Biochemist: Which surface of the target does the binder cover?

Structural biologist: A largely hydrophobic patch of strands and loops, edged by charged side chains, on a strictosidine synthase conserved region domain-containing protein from Pentapetalae. All structures and effects on binding here are a prediction model's presumably reasonable guesses, not measurements.

Biochemist: The target sequence is: MSTNKSFCDGTKNTYLAPSCGRPLGLAFYLLTKLLYVADAAFGLVVVGPNGGAATQLATSADGVPFRFPDGVEVDQVTGMVYFTDASAVYNLSQIDQLTSTRDATGRLLKYNPKTKQVTVLLSGLAGASGVAVSKDSSFLLVTEFVRTRIQKYWLKGPKANTAEVLLNLTGSPDKIRRTIRGDFRVAITVQTPTFALVGQRINGEGTILETLTFSPQFNTTLITEVNEHKGELYLGSLYPMFVGVYRP

The starting 91-residue minibinder is: SDESYDLALELLESYFLKAMSNGDASYQTYAKVIASFMDQFEEKEDKDDFTITLPIDEDDSLILHIDKDDNIYLYKETKDGKELIGSVKND

A model of the two together, with the target as the first chain:
Amino acid sequence: MSTNKSFCDGTKNTYLAPSCGRPLGLAFYLLTKLLYVADAAFGLVVVGPNGGAATQLATSADGVPFRFPDGVEVDQVTGMVYFTDASAVYNLSQIDQLTSTRDATGRLLKYNPKTKQVTVLLSGLAGASGVAVSKDSSFLLVTEFVRTRIQKYWLKGPKANTAEVLLNLTGSPDKIRRTIRGDFRVAITVQTPTFALVGQRINGEGTILETLTFSPQFNTTLITEVNEHKGELYLGSLYPMFVGVYRP
Amino acid sequence: SDESYDLALELLESYFLKAMSNGDASYQTYAKVIASFMDQFEEKEDKDDFTITLPIDEDDSLILHIDKDDNIYLYKETKDGKELIGSVKND
């Protein structure tokens, strides 16, 4: 398969060329070096370490197609793959409509690589985007960028297979990631009264441990994730490549 | 170290998410680069200071440098030279 940049921008390609997808979430399972992709065009996809053809793993669940695959996370302990479909109605190009209608058709999903089954864990989410699994594999956190909140879905224990609102936020969350300590960092966009990028560190009980605002020096950069190492913060961006260091 | 490994992966992911959104890279390339990173990191992680070179196409490479103080630098090397595109510094 021959792929080049103009051929892979999605405007001229009518066949399933995995290099021409619209990836929004990426997660490796380190044991196997398999790359799982939440792809806006192709659904849940996996690519092997040798760079061969990507395999579509799932494009629907319960008879409902994925319109907006967004986040993906792999539990390194169990190999289970968790991912989100931000909306069953609106795709990536319709995100303004998703937001203005306050669409609540998003889903949190699980793919079991051993059985190849897809399970809907939680539905009715308003812009399901980021997903993270706890260090002990006991719960998931999922962000809702329309409802500006984080939900906690229990995987184990007496509350298994139930969800609760963990935290209401002052802006729209996107990516969420577990830190090496077992806390979580979430990237938040506040649009009123002025555009501001906010990173919050939270624990699994919904306690806000730290809040950083990056507003004037980062206004022109879309920040979709915040990472921490040794008390310093690192910012990822979908547009310009950027890693800034900020010491709180 | 496990921390350096995780941060290097985050730098590579940030680069490739940007590149793929622009049509400048494929996830087949990303998968091959990350697999190569994993193998080279396992091979070299016992050293105090090392580099990992990751070809991304015929003319261009990514270079990760982990120094003795666990600072991490990501460069893009082209025909025109080497450009720093990300870093993580230990204090």
């Amino acid at each position: 398969m021959s792929t080049n940049k103009s051929f892979c921008d999605g405007t001229k390609n009518t066949y399933l060329a995995p290099s021409c997808g619209r990836p929004l979430g990426l997660a490796f399972y380190l044991l196997t070096k398999l790359l799982y992709v939440a792809d806006a065009a192709f659904g849940l996809v996996v690519v092997g370490p040798n760079g061969g053809a990507a395999t579509q793993l799932a494009t629907s669940a319960d008879g409902v197609p994925f319109r907006f695959p967004d986040g993906v996370e792999v539990d390194q302990v169990t190999g289970m793959v968790y991912f989100t479909d931000a909306s069953a109605v609106y795709n990536l190009s319709q995100i303004d409509q998703l937001t203005s209608t306050r669409d609540a058709t998003g889903r949190l999903l699980k793919y079991n690589p051993k059985t190849k089954q897809v399970t809907v864990l939680l539905s009715g989410l308003a812009g399901a985007s980021g997903v993270a699994v706890s260090k002990d594999s006991s719960f998931l956190l999922v962000t809702e960028f329309v409802r500006t909140r984080i939900q906690k879905y229990w995987l184990k224990g007496p509350k298994a297979n139930t969800a609760e609102v963990l935290l209401n936020l002052t802006g729209s969350p996107d990516k969420i990631r577990r830190t090496i300590r077992g806390d979580f960092r979430v990237a938040i966009t506040v649009q009123t009264p002025t555009f501001a990028l906010v990173g919050q560190r939270i624990n699994g009980e919904g306690t806000i441990l730290e809040t950083l605002t990056f507003s004037p020096q980062f206004n022109t950069t879309l920040i979709t994730e915040v990472n921490e190492h040794k008390g310093e913060l690192y910012l990822g961006s979908l547009y310009p490549m950027f890693v800034g260091v900020y010491r709180p | 170290s496990d921390e350096s490994y995780d941060l290097a992966l985050e730098l590579l992911e940030s680069y490739f998410l940007k590149a793929m959104s622009n049509g400048d890279a494929s996830y087949q390339t990303y998968a091959k680069v990350i697999a190569s990173f994993m193998d080279q990191f396992e091979e070299k992680e016992d050293k105090d200071d090392f580099t990992i070179t990751l070809p991304i196409d015929e003319d261009d490479s990514l270079i990760l440098h982990i120094d003795k103080d666990d600072n991490i630098y990501l460069y893009k090397e082209t025909k025109d030279g080497k450009e720093l595109i990300g870093s993580v510094k230990n204090d």

What happens with the binder changes Glu10 to Ser, Tyr27 to Trp and Ala31 to Phe?

Structural biologist: On the target, Glu10 touches Arg177, Ala31 meets Leu35, and Tyr27 lies against Pro23, Val37 and Val47 while hydrogen bonding to Asp39. This candidate scores below the reference, meaning the best design so far. Its placement is uncertain, and no single change can be blamed.

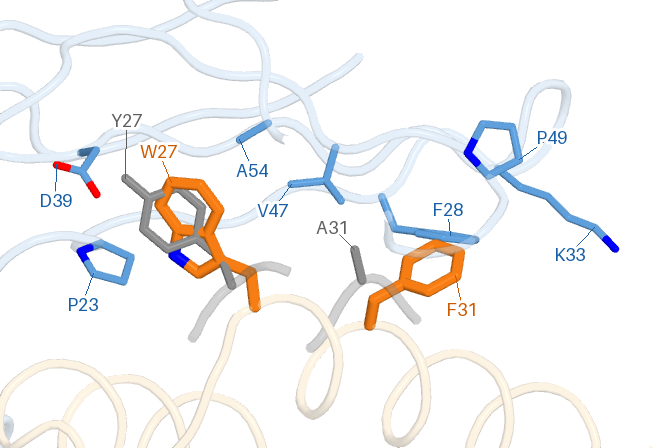
Tyr27 to Trp and Ala31 to Phe near target Pro23, Phe28 and Asp39, with old side chains gray, new ones orange and target residues blue. Dashes in these pictures mark polar contacts in a single prediction; some don't hold up in repeat predictions, and the text doesn't count them.

Biochemist: What about Ser26 to His?

Structural biologist: This loop serine has no steady partner. The change is predicted to be tolerated, without displacing the reference. The binder shifts, and histidine only grazes target Pro18, probably too lightly to matter.

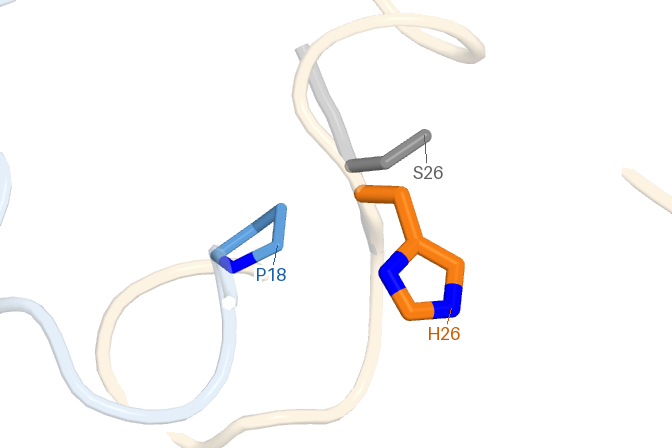
Ser26 to His near target Pro18, with the old binder overlaid on the new pose.

Biochemist: And Gln28 to Lys, in the second helix?

Structural biologist: Gln28 rests against target Gly51. The candidate scores about level with the reference, which stays. Lysine's contacts cannot be reliably assigned.

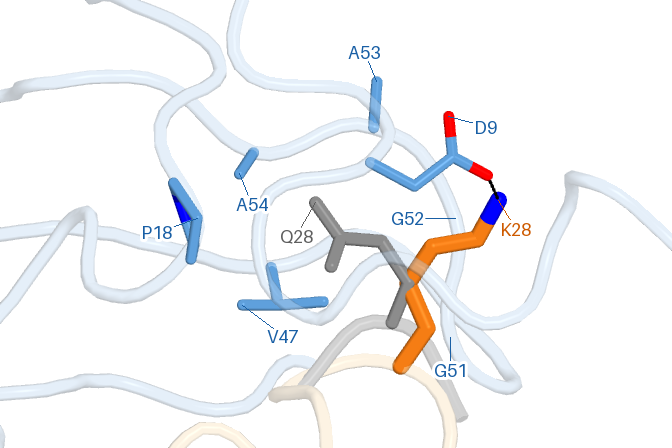
Gln28 to Lys near target Val47, Gly51 and Gly52.

Biochemist: How does Gln28 to Ile compare?

Structural biologist: Replacing that same neighbor of target Gly51 gives a predicted loss. The pose is uncertain, but the site may prefer long, flexible, polar side chains to a branched hydrophobic one.

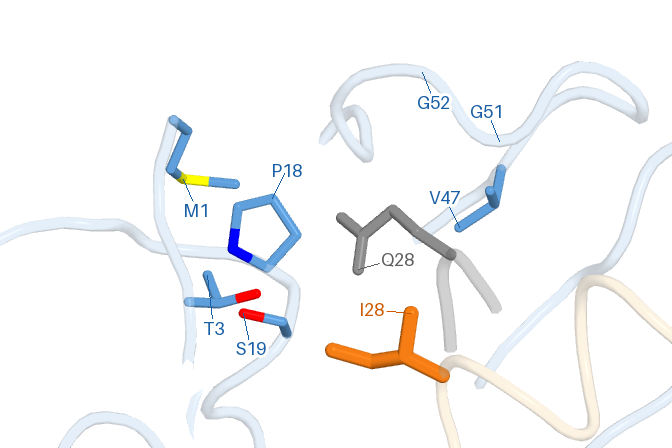
Gln28 to Ile, overlaid on the earlier pose, near target Val47 and Gly51.

Biochemist: What does Asp70 to Glu do?

Structural biologist: Asp70, in the binder's third strand, makes no stable target contact. Lengthening it is predicted to be neutral and is not kept. No dependable pose emerges.

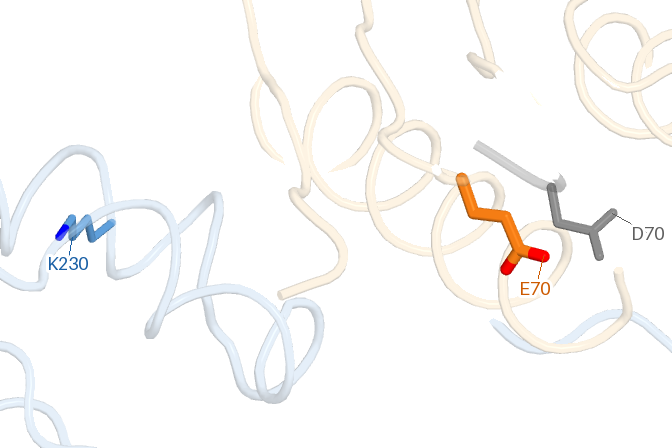
Asp70 to Glu near target Lys230.

Biochemist: How about Leu11 to Lys, Gly23 to Tyr and Tyr30 to Leu?

Structural biologist: Only Tyr30 steadily engages the target, at Leu26 and Leu35. The candidate is a poorer predicted binder, with no clear placement. Losing the ring over those leucines might hurt, but so might either other change.

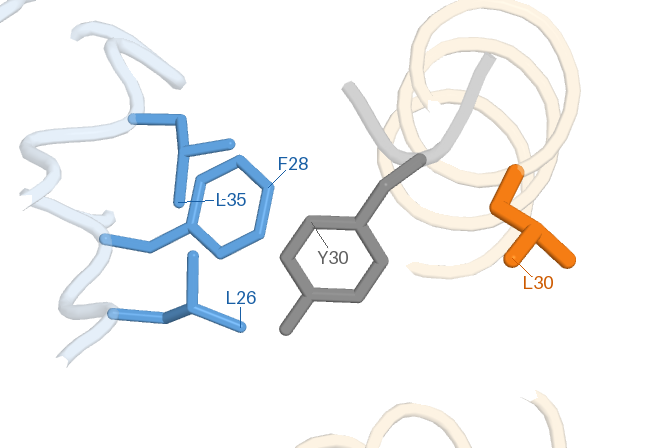
Tyr30 to Leu, overlaid on the earlier pose, near target Leu26, Phe28 and Leu35.

Biochemist: And Leu7 to Ile, in the first helix?

Structural biologist: Leu7 has no consistent target partner. The change brings a predicted gain and enters the reference. The binder shifts, but isoleucine finds no partner either, so its contacts do not explain the result.

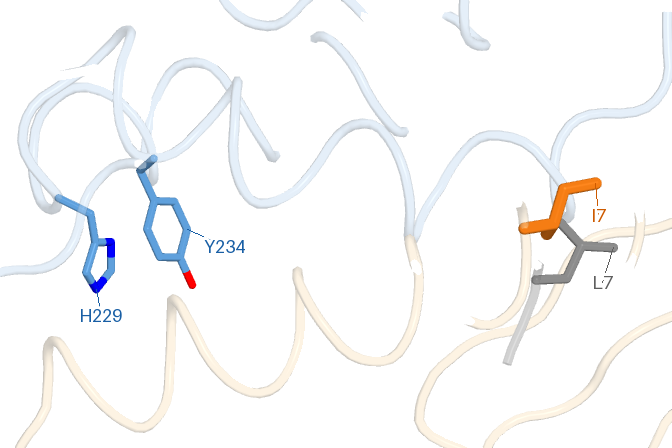
Leu7 to Ile near target His229 and Tyr234.

Biochemist: What comes of Asp24 to Glu?

Structural biologist: In the new reference, this loop aspartate forms a salt bridge with target Lys5. The candidate scores about the same and is set aside. The pose moves and the bridge disappears, suggesting that it contributes little.

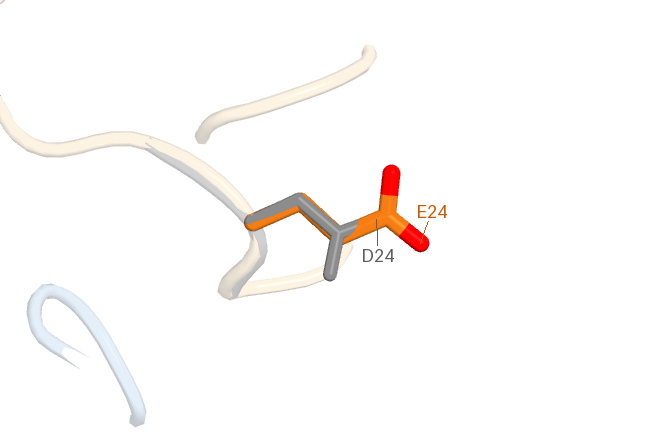
Asp24 to Glu, with the old binder overlaid on the new pose.

Biochemist: What about Leu17 to Phe, Asp24 to Ser and Ala31 to Leu?

Structural biologist: Leu17 nestles against target Pro23, Leu24 and Leu26, while Asp24 pairs with target Lys5 and Ala31 touches target Leu35. The predicted loss is large, and the placement unreliable. Phenylalanine may crowd a site that suits leucine, though its effect is not isolated.

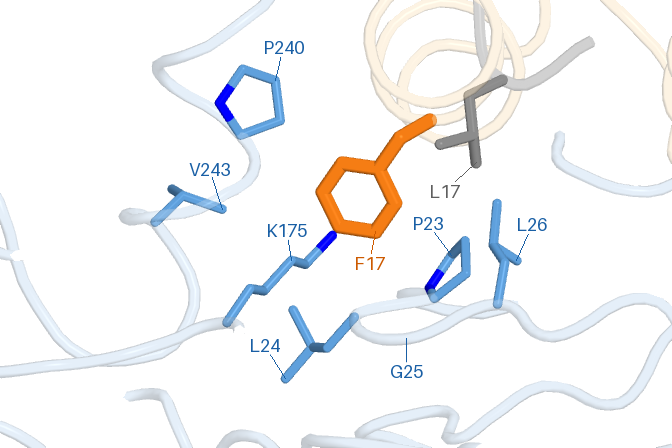
Leu17 to Phe near target Pro23, Leu24 and Leu26.

Biochemist: How does Glu10 to Gln fare?

Structural biologist: Glu10 lies against target Arg177 and forms a salt bridge with it. The change is predicted to be tolerated but is not adopted. In a shifted pose, glutamine still touches that arginine and hydrogen bonds to target Tyr239, perhaps offsetting the lost bridge.

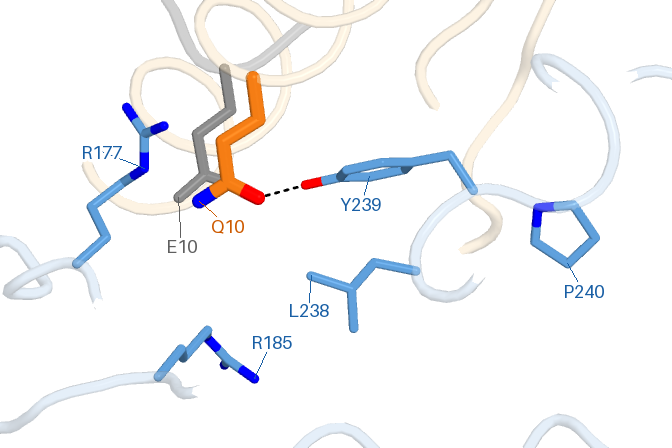
Glu10 to Gln near target Arg177 and Tyr239.

Biochemist: And Asn22 to Gln, Tyr30 to Glu and Ala31 to Leu?

Structural biologist: Asn22 shares a backbone hydrogen bond with target Gly10. Tyr30 covers target Leu26 and Leu35, and Ala31 also meets the latter. This candidate scores far below the reference. Its pose is unresolved; a charge beside those leucines is plausibly costly, but the three effects cannot be separated.

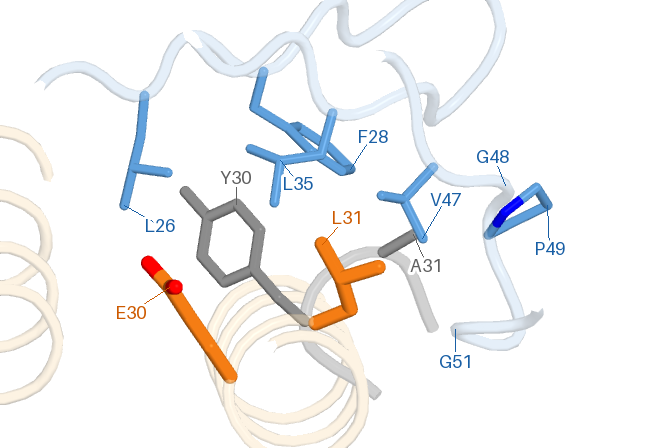
Ala31 to Leu and Tyr30 to Glu near target Leu26, Phe28 and Leu35.

Biochemist: What does Asp2 to Arg do?

Structural biologist: Asp2, early in the first helix, touches target Ile180. Reversing its charge makes little predicted difference, so the reference stands. Arginine keeps that contact, and a shift brings binder Tyr30 against target Phe28 and binder Ala35 against target Pro49. The negative charge seems dispensable.

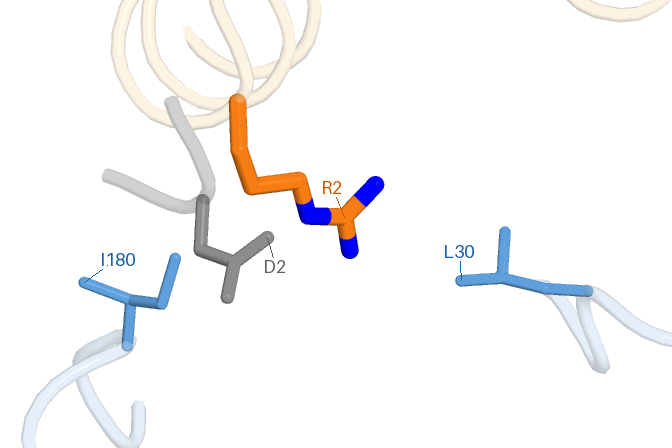
Asp2 to Arg near target Leu30 and Ile180.

Biochemist: How about Ala31 to Ile, Leu84 to Glu and Lys89 to Glu?

Structural biologist: Ala31 touches target Leu35; the binder's strand residue Leu84 and loop residue Lys89 lack steady partners. The predicted gain is large, and all three changes join the reference.

Ile31 reaches both Phe28 and Leu35 on the target. Glu84 has no steady contact, and Glu89 only brushes target Val245, Tyr246 and Arg247. As the binder shifts, its Tyr5 meets target Ile180 and its Tyr27 loses the hydrogen bond to target Asp39. Fuller hydrophobic packing at position 31 may help, but cannot take sole credit.

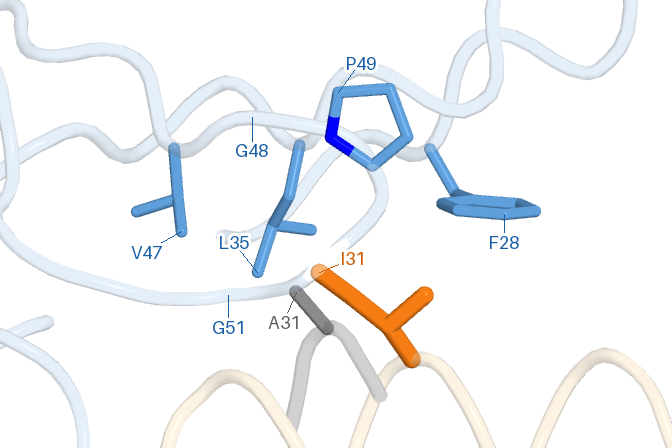
Ala31 to Ile near target Phe28 and Leu35.

Biochemist: What about Glu3 to Asn, Leu17 to Ile and Ile56 to Arg?

Structural biologist: Glu3 forms a salt bridge with target Arg185, though near the target's like-charged Glu210. Leu17 touches target Leu26, and loop residue Ile56 has no steady partner. Together the changes are predicted to be damaging. Asn3 hydrogen bonds to target Arg185, Ile17 meets target Leu24 and Leu26, and Arg56 stays unengaged. The shifted binder also loses its Glu10 bridge to target Arg177, so weaker charge pairing may contribute.

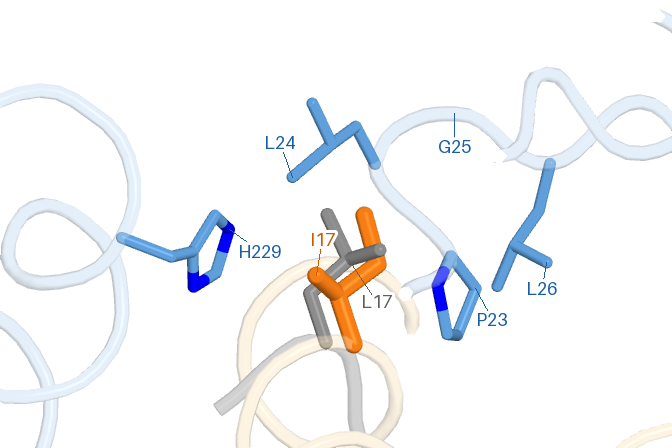
Leu17 to Ile near target Leu24 and Leu26.

Biochemist: And Asp2 to Gln?

Structural biologist: Asp2 still rests on target Ile180. This is a far poorer predicted binder. Glutamine retains the contact, but the pose moves: binder Tyr5 leaves that isoleucine, binder Asp6 loses a hydrogen bond to its backbone, and binder Ser21 leaves target Arg22. Since arginine is tolerated in an earlier reference, these indirect losses seem a likelier cause than the missing charge.

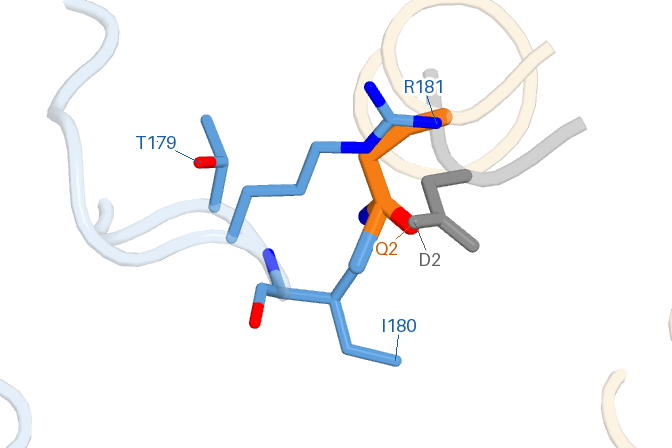
Asp2 to Gln near target Thr179, Ile180 and Arg181.

Biochemist: What happens with Ile31 to Gln?

Structural biologist: Ile31 sits against target Phe28 and Leu35. The change is predicted to be advantageous and is carried forward. Glutamine keeps both contacts, adds target Val47 and Pro49, and hydrogen bonds to the target backbone at Lys33, Asn50 and Gly51. Its methylenes probably preserve the packing while its amide satisfies backbone groups. With the accompanying shift, binder Tyr27 regains its bond to target Asp39.

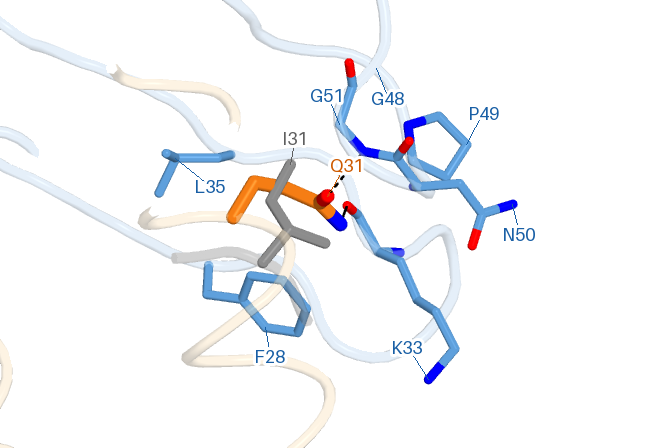
Ile31 to Gln near target Phe28, Lys33, Leu35, Asn50 and Gly51.

Biochemist: How does Ser14 to Val fare?

Structural biologist: Ser14, in the first helix, just skims target Met241. The result is a large predicted loss. Valine contacts target Leu235 and Tyr246, but the binder moves, and its Tyr5, Asp6 and Leu17 part from target Ile180, Thr179 and Leu24, respectively. The added bulk may unseat the helix.

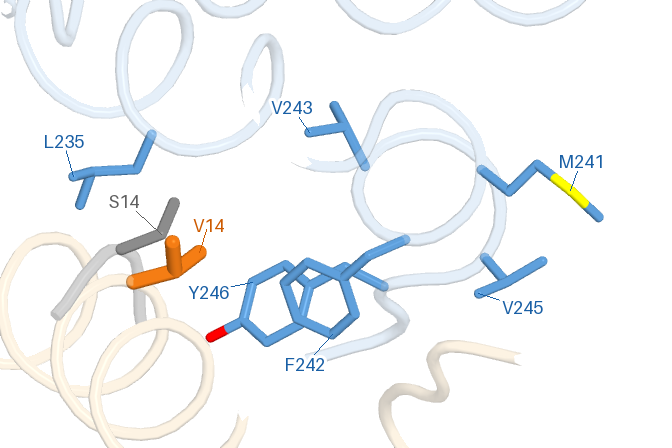
Ser14 to Val near target Leu235, Met241 and Tyr246.

Biochemist: Which design is best overall?

Structural biologist: The one combining Leu7 to Ile, Ala31 to Gln, Leu84 to Glu and Lys89 to Glu. It scores far above the start, with a confidently predicted interface.

Its sequence is: SDESYDIALELLESYFLKAMSNGDASYQTYQKVIASFMDQFEEKEDKDDFTITLPIDEDDSLILHIDKDDNIYLYKETKDGKEEIGSVEND

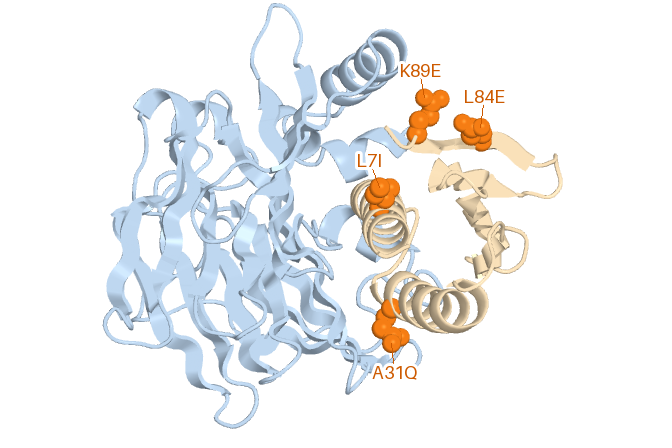
The final complex, with the target pale blue, the binder pale orange and the changed side chains as orange spheres.

Biochemist: What does this target want from a binder?

Structural biologist: The predictions favor two helices presenting hydrophobic side chains. Binder Leu17 and Met20 cover target Pro23 and Leu26, while binder Tyr30, Ile34 and Met38 extend the cover over target Leu35 and Phe28. Binder Tyr27 combines ring packing with a hydrogen bond to target Asp39, and position 31 favors glutamine, which both packs and bonds to backbone. On the first helix, acidic Glu3, Glu10 and Glu13 pair with target arginines, while Asp2, Tyr5 and Asp6 gather around target Ile180.

The predictions disfavor Gln2, Val14 and Ile28 in the binder. They also caution against replacing its Leu17, Tyr27 or Tyr30, or putting leucine or phenylalanine at position 31, though that evidence comes only from combined changes.